# Designing an antibody Fv against an Acidobacteriota PDZ domain-containing protein

Target sequence: MPSYADSSDGLKLDGVREGSPAEKAGLKAGDKVVKLAGRDVRNVYDYTQALSEMKAGQEYEVEVLRDGQRLTFKITPAVRK

Starting heavy (HC) and light (LC) chains, each numbered sequentially: VH: QVQLVQSGAEVKKPGSSVKVSCKASGGSISDLRISWVRQAPGQGLEWMGWIIAILGDDNYAQKFQGRVIITADESSNTAYMELNSLKSEDTAVYYCAKDMLTLDDLPRGLSFIGLSIWGQGTMVTVSS VL: DIVLTQTPLSLPVSLGDQASISCRSSQSVVDSDGINYLHWYLQKPGQSPKLLIYKASNRYSGVPDRFSGSGSGTDFTLKISRVEAEDLGVYFCSQSLGDSSITFGAGTKLELK

All structures and binding effects here come from modeling, and none has been tested experimentally.

## The heavy-chain loops

We begin with HC S28E + L101F + L103M + D105T. In the parent, HC S28 grazes target S7, while in CDR-H3, L101 and L103 pack on target L11, L13 and A22 and pair their backbones with target D14, G15 and R17. HC D105 forms a salt bridge with target R17. The variant is predicted to bind more weakly. It has no reliable pose, so we cannot trace the cause.

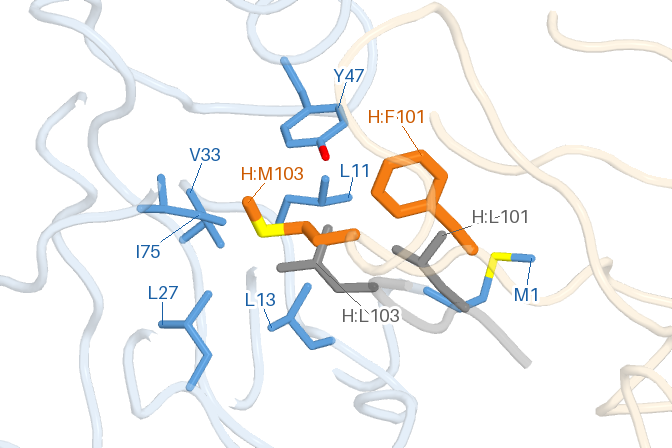
HC L103M and L101F near target L11, L13 and Y47, with old side chains gray, new ones orange and target residues blue. The close-ups each come from a single predicted structure, whose polar contacts are dashed; some don't hold up in repeat predictions, and the text doesn't count them.

Next comes HC S28T + I54A + K98W + L101N. Here HC I54 rests on target N43 and Y45, and HC K98 pairs with target D14. Weaker binding is again predicted, with an uncertain pose. Losing a salt bridge and hydrophobic surface could both matter.

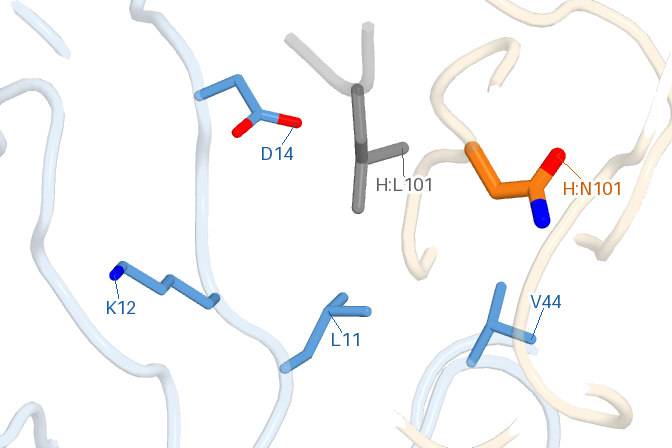
HC L101N, laid onto the parent's pose, near target L11, K12, D14 and V44.

HC T102F + L106P changes residues touching target G15 and I75, respectively. This variant is predicted to bind much more tightly and becomes the parent. HC F102 covers target D14 through V16, and HC P106 meets target L51 and P77. The ring probably buries more surface and the proline may stiffen the loop, but their contributions are not separated.

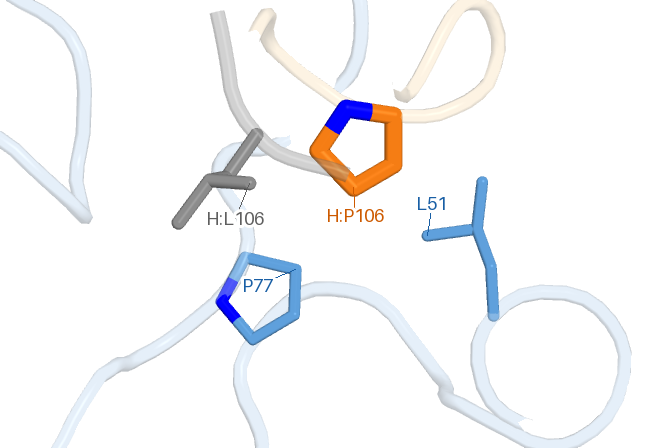
HC L106P beside target L51 and P77, with the old binder laid onto the new pose.

In HC R108L, the original arginine only brushes target L51. The prediction is tighter binding, so we carry it forward. The leucine packs on target I75 and its backbone hydrogen-bonds to target Y47, while HC P106 shifts to target R80. This greasy patch likely prefers a nonpolar side chain to a charge.

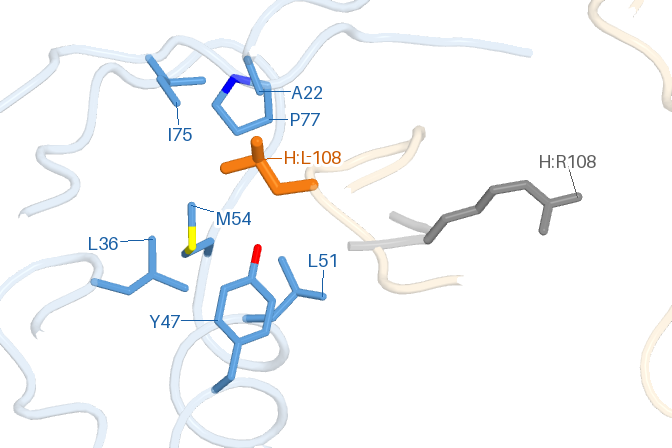
HC R108L among target Y47, L51, M54 and I75, with the old binder laid onto the new pose.

## Around target D14, R17 and I75

HC F102I + LC I35D replaces the ring over target D14 through V16 and an isoleucine lying against target R17. Predicted binding is about the same, and the parent stays. HC I102 keeps target G15 and V16, while LC D35 makes a salt bridge with R17. LC K55 also ends up near that arginine, and the like charges may offset the gain.

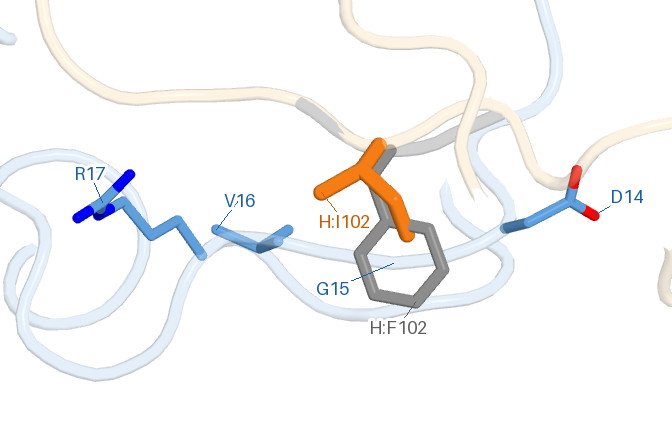
HC F102I beside target D14, G15, V16 and R17.

With HC K98R + L108M, we alter the salt bridge to target D14 and the contact with target I75. There is essentially no predicted change, and neither mutation is kept. Both replacements preserve the contacts, as their similar chemistry would suggest.

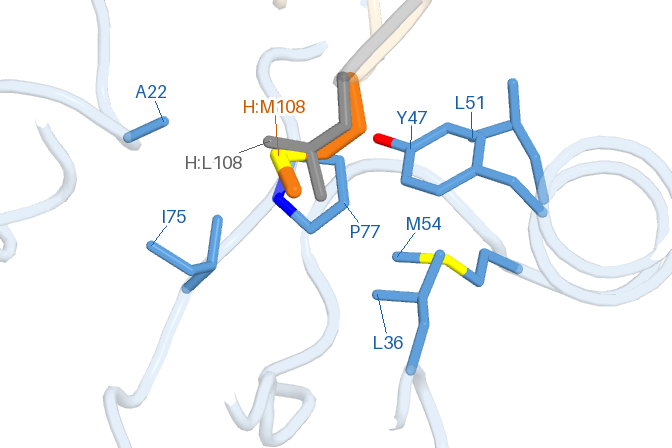
HC L108M among target Y47, L51, M54 and I75.

Now take HC G26K + M100N + P106T + L108Y. HC G26 has no steady partner, and the other three touch target D14, R80 and I75, respectively. The variant is predicted to bind much more weakly. HC Y108 spreads onto target P21, A22, T76 and P77, HC T106 hardly reaches R80, and some contacts with target R17 disappear. The bulky tyrosine may displace the loop, though any of the mutations could contribute.

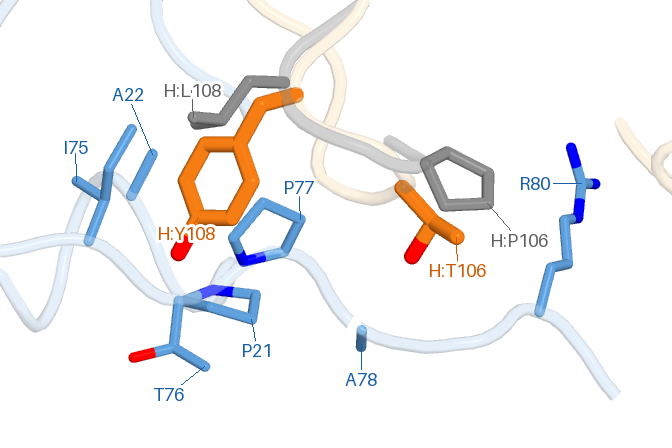
HC L108Y and P106T near target P21, A22, I75, P77 and R80.

HC M100H changes only the methionine lying against target D14. Much weaker binding is predicted. The histidine adds a hydrogen bond to the D14 backbone, but HC F102 loses D14 and HC L103 loses target Y47. A flexible, nonpolar side chain seems to seat this loop better.

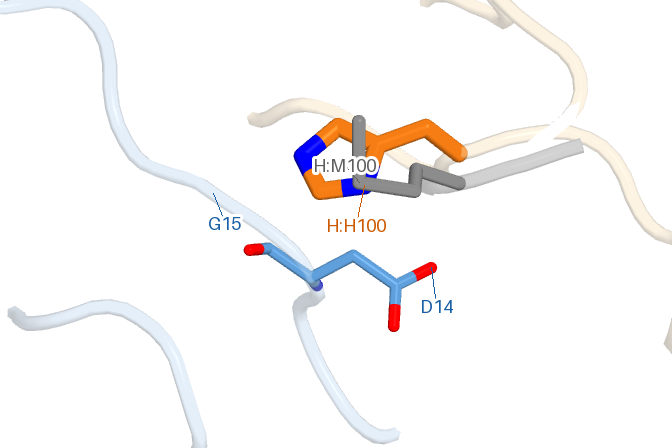
HC M100H beside target D14 and G15.

## Around target L11 and V44

HC I54E puts a charge on the CDR-H2 residue that touches target N43 and Y45. Predicted affinity holds steady, and we keep the parent. The glutamate hydrogen-bonds to N43 and packs along target N43 through Y45, perhaps just repaying the cost of shedding its water.

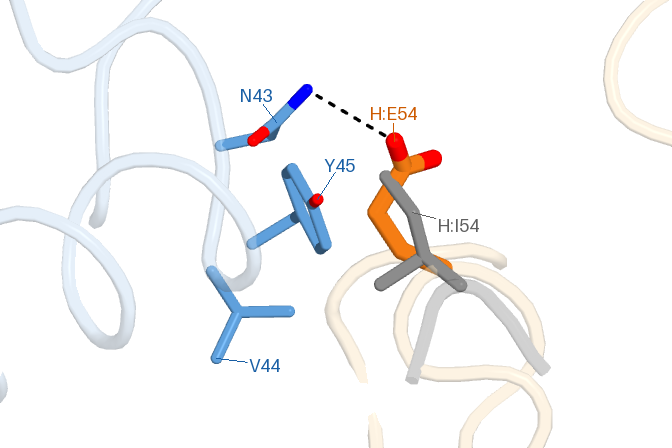
HC I54E beside target N43, V44 and Y45.

HC L101F now appears alone, replacing the leucine on target L11. It is predicted to bind much more weakly. The backbone hydrogen bonds survive and the ring also reaches target V44, yet HC D31 loses target N43 and HC L103 loses target Y47. The site probably fits leucine closely, so a ring nudges other contacts apart.

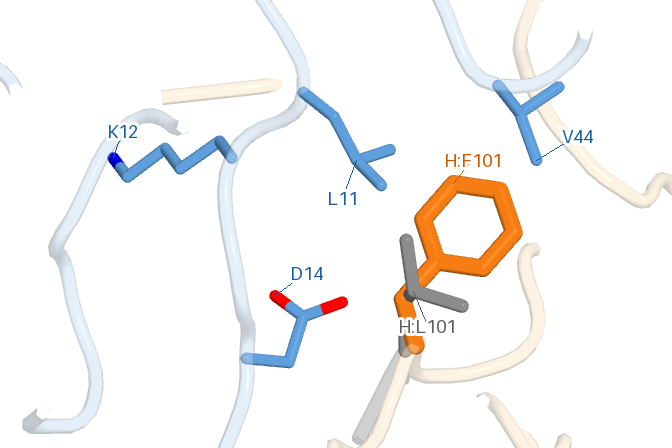
HC L101F near target L11, K12, D14 and V44.

## Target R17 and the interface rim

HC D104S + LC D33G removes aspartates that form salt bridges with target R17 and R80, respectively. The variant is predicted to bind about as well as the parent, which stays. Both replacements merely graze R17, but LC D31 now pairs with it and LC K55 pairs with target E18. Neighboring charges apparently compensate.

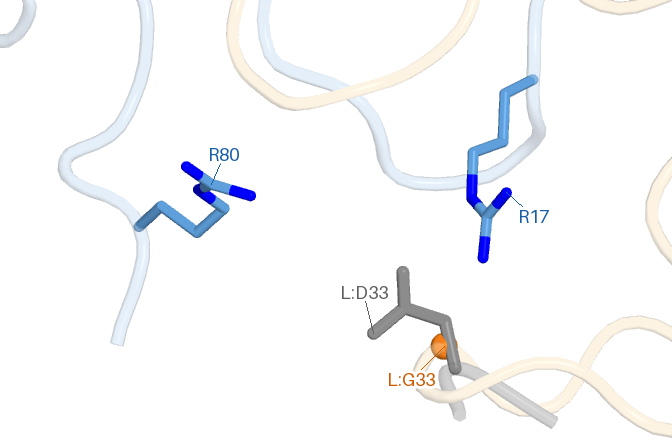
LC D33G near target R17 and R80.

Consider HC I54T + D99A + LC D33E + I35D. HC I54 touches target N43 and Y45, HC D99 grazes target D14, LC D33 engages target R17 and R80, and LC I35 lies against R17. Together they are predicted to bind more tightly, giving us a new parent. LC D35 forms a salt bridge with R17, while the other replacements make only glancing contact. That bridge may help, as may removing a negative charge near D14. However, LC I35D brought no net gain in its earlier pairing, and no mutation is isolated here.

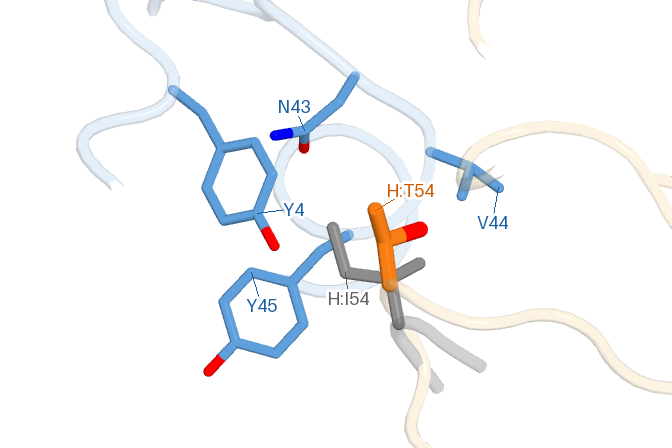
HC I54T near target Y4, N43, V44 and Y45.

## Side chains along CDR-H3

HC F102I returns by itself, replacing the ring on target D14 through V16. Predicted binding barely moves, so phenylalanine stays. Isoleucine gives up D14 but covers G15 and V16, suggesting that aromaticity is unnecessary here.

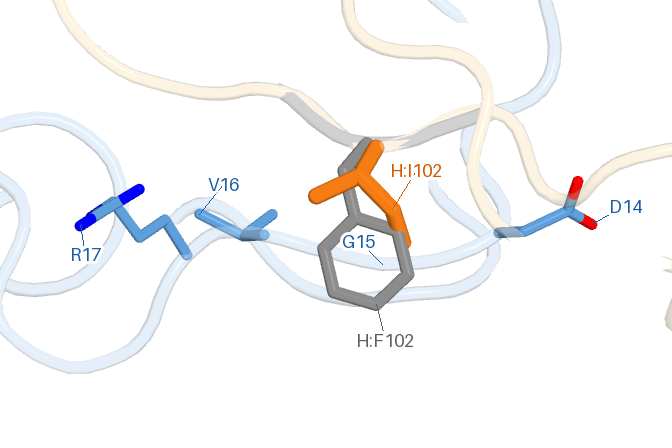
HC F102I against target D14, G15, V16 and R17.

HC F112W enlarges a residue with no steady target contact. The prediction is unchanged binding, and the parent remains. Tryptophan only skims target V44, probably too lightly to matter.

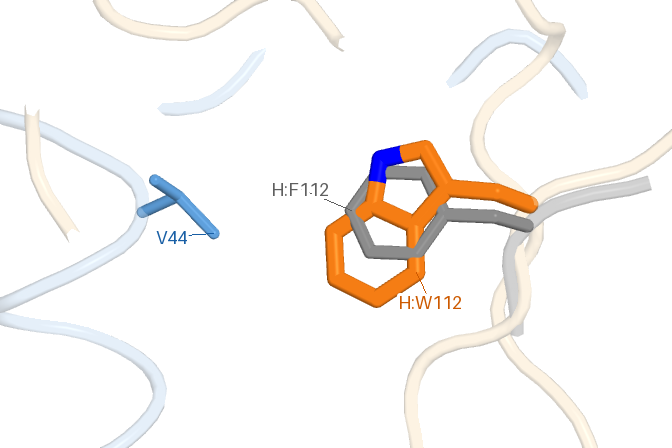
HC F112W near target V44.

In HC L101Y + L103T + G109Y + LC D35R, the leucines being replaced cover target L11, L13, V16 and A22. HC G109 grazes target L51, and LC D35 pairs with target R17. This combination is predicted to bind much more weakly. Backbone pairing persists, but HC T103 misses A22 and LC R35 has no steady partner. A ring at HC 101, reduced packing and a positive charge near R17 are all plausible causes.

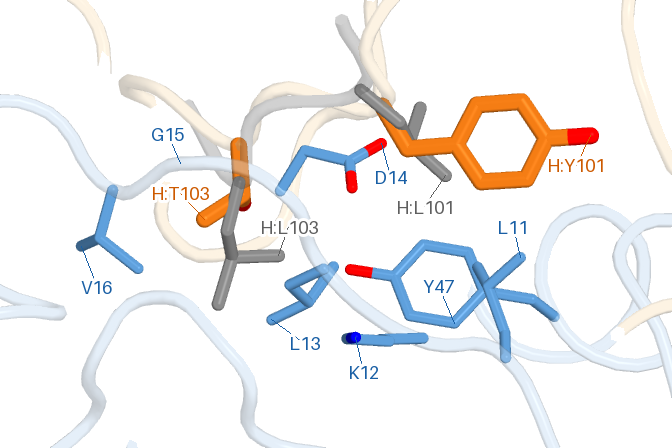
HC L103T and L101Y along target L11 through V16, with Y47 nearby.

HC S30L + L101P + D105E + LC D35S changes a serine without steady contacts, the leucine on target L11 and aspartates paired with target R17. Binding is predicted to be much weaker. HC P101 loses L11 and the hydrogen bond to target G15, while HC E105 and LC S35 touch R17 without salt bridges. Proline lacks a backbone NH and likely disrupts the pairing, though it is not tested alone.

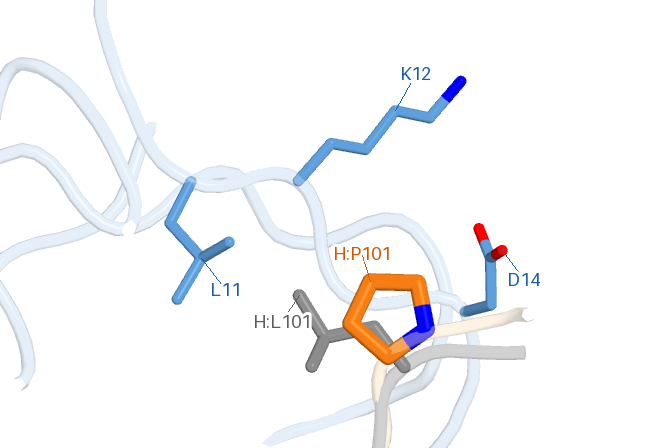
HC L101P near target L11, K12 and D14.

## What the target wants

The best design carries HC I54T + D99A + T102F + L106P + R108L + LC D33E + I35D. It has a confidently modeled interface and is predicted to bind much more tightly than the start.

Its sequences: VH: QVQLVQSGAEVKKPGSSVKVSCKASGGSISDLRISWVRQAPGQGLEWMGWIIATLGDDNYAQKFQGRVIITADESSNTAYMELNSLKSEDTAVYYCAKAMLFLDDPPLGLSFIGLSIWGQGTMVTVSS VL: DIVLTQTPLSLPVSLGDQASISCRSSQSVVDSEGDNYLHWYLQKPGQSPKLLIYKASNRYSGVPDRFSGSGSGTDFTLKISRVEAEDLGVYFCSQSLGDSSITFGAGTKLELK

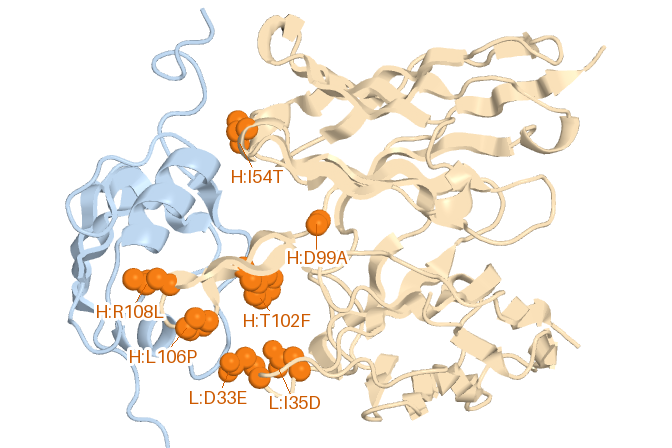
The final complex, with the target pale blue, the binder pale orange and side chains that differ from the start as orange spheres.

The predictions favor a CDR-H3 whose backbone pairs with target D14, G15 and R17, with leucines at HC 101 and 103 covering target L11, L13 and A22. They favor methionine at HC 100, phenylalanine or isoleucine at HC 102, and proline at HC 106, although that proline's own contribution is unresolved. Leucine or methionine at HC 108 suits the patch around target I75, and HC L55 and L110 supply further hydrophobic packing.

The favored designs also place a positive charge at HC 98 against target D14 and acidic residues around target R17, where individual salt bridges seem interchangeable. HC 54 tolerates polar side chains.

The clearest things to avoid are phenylalanine at HC 101, histidine at HC 100 and arginine at HC 108. Every variant replacing HC L101 is predicted to bind more weakly, and an added contact offers little when the surrounding loop loses its fit.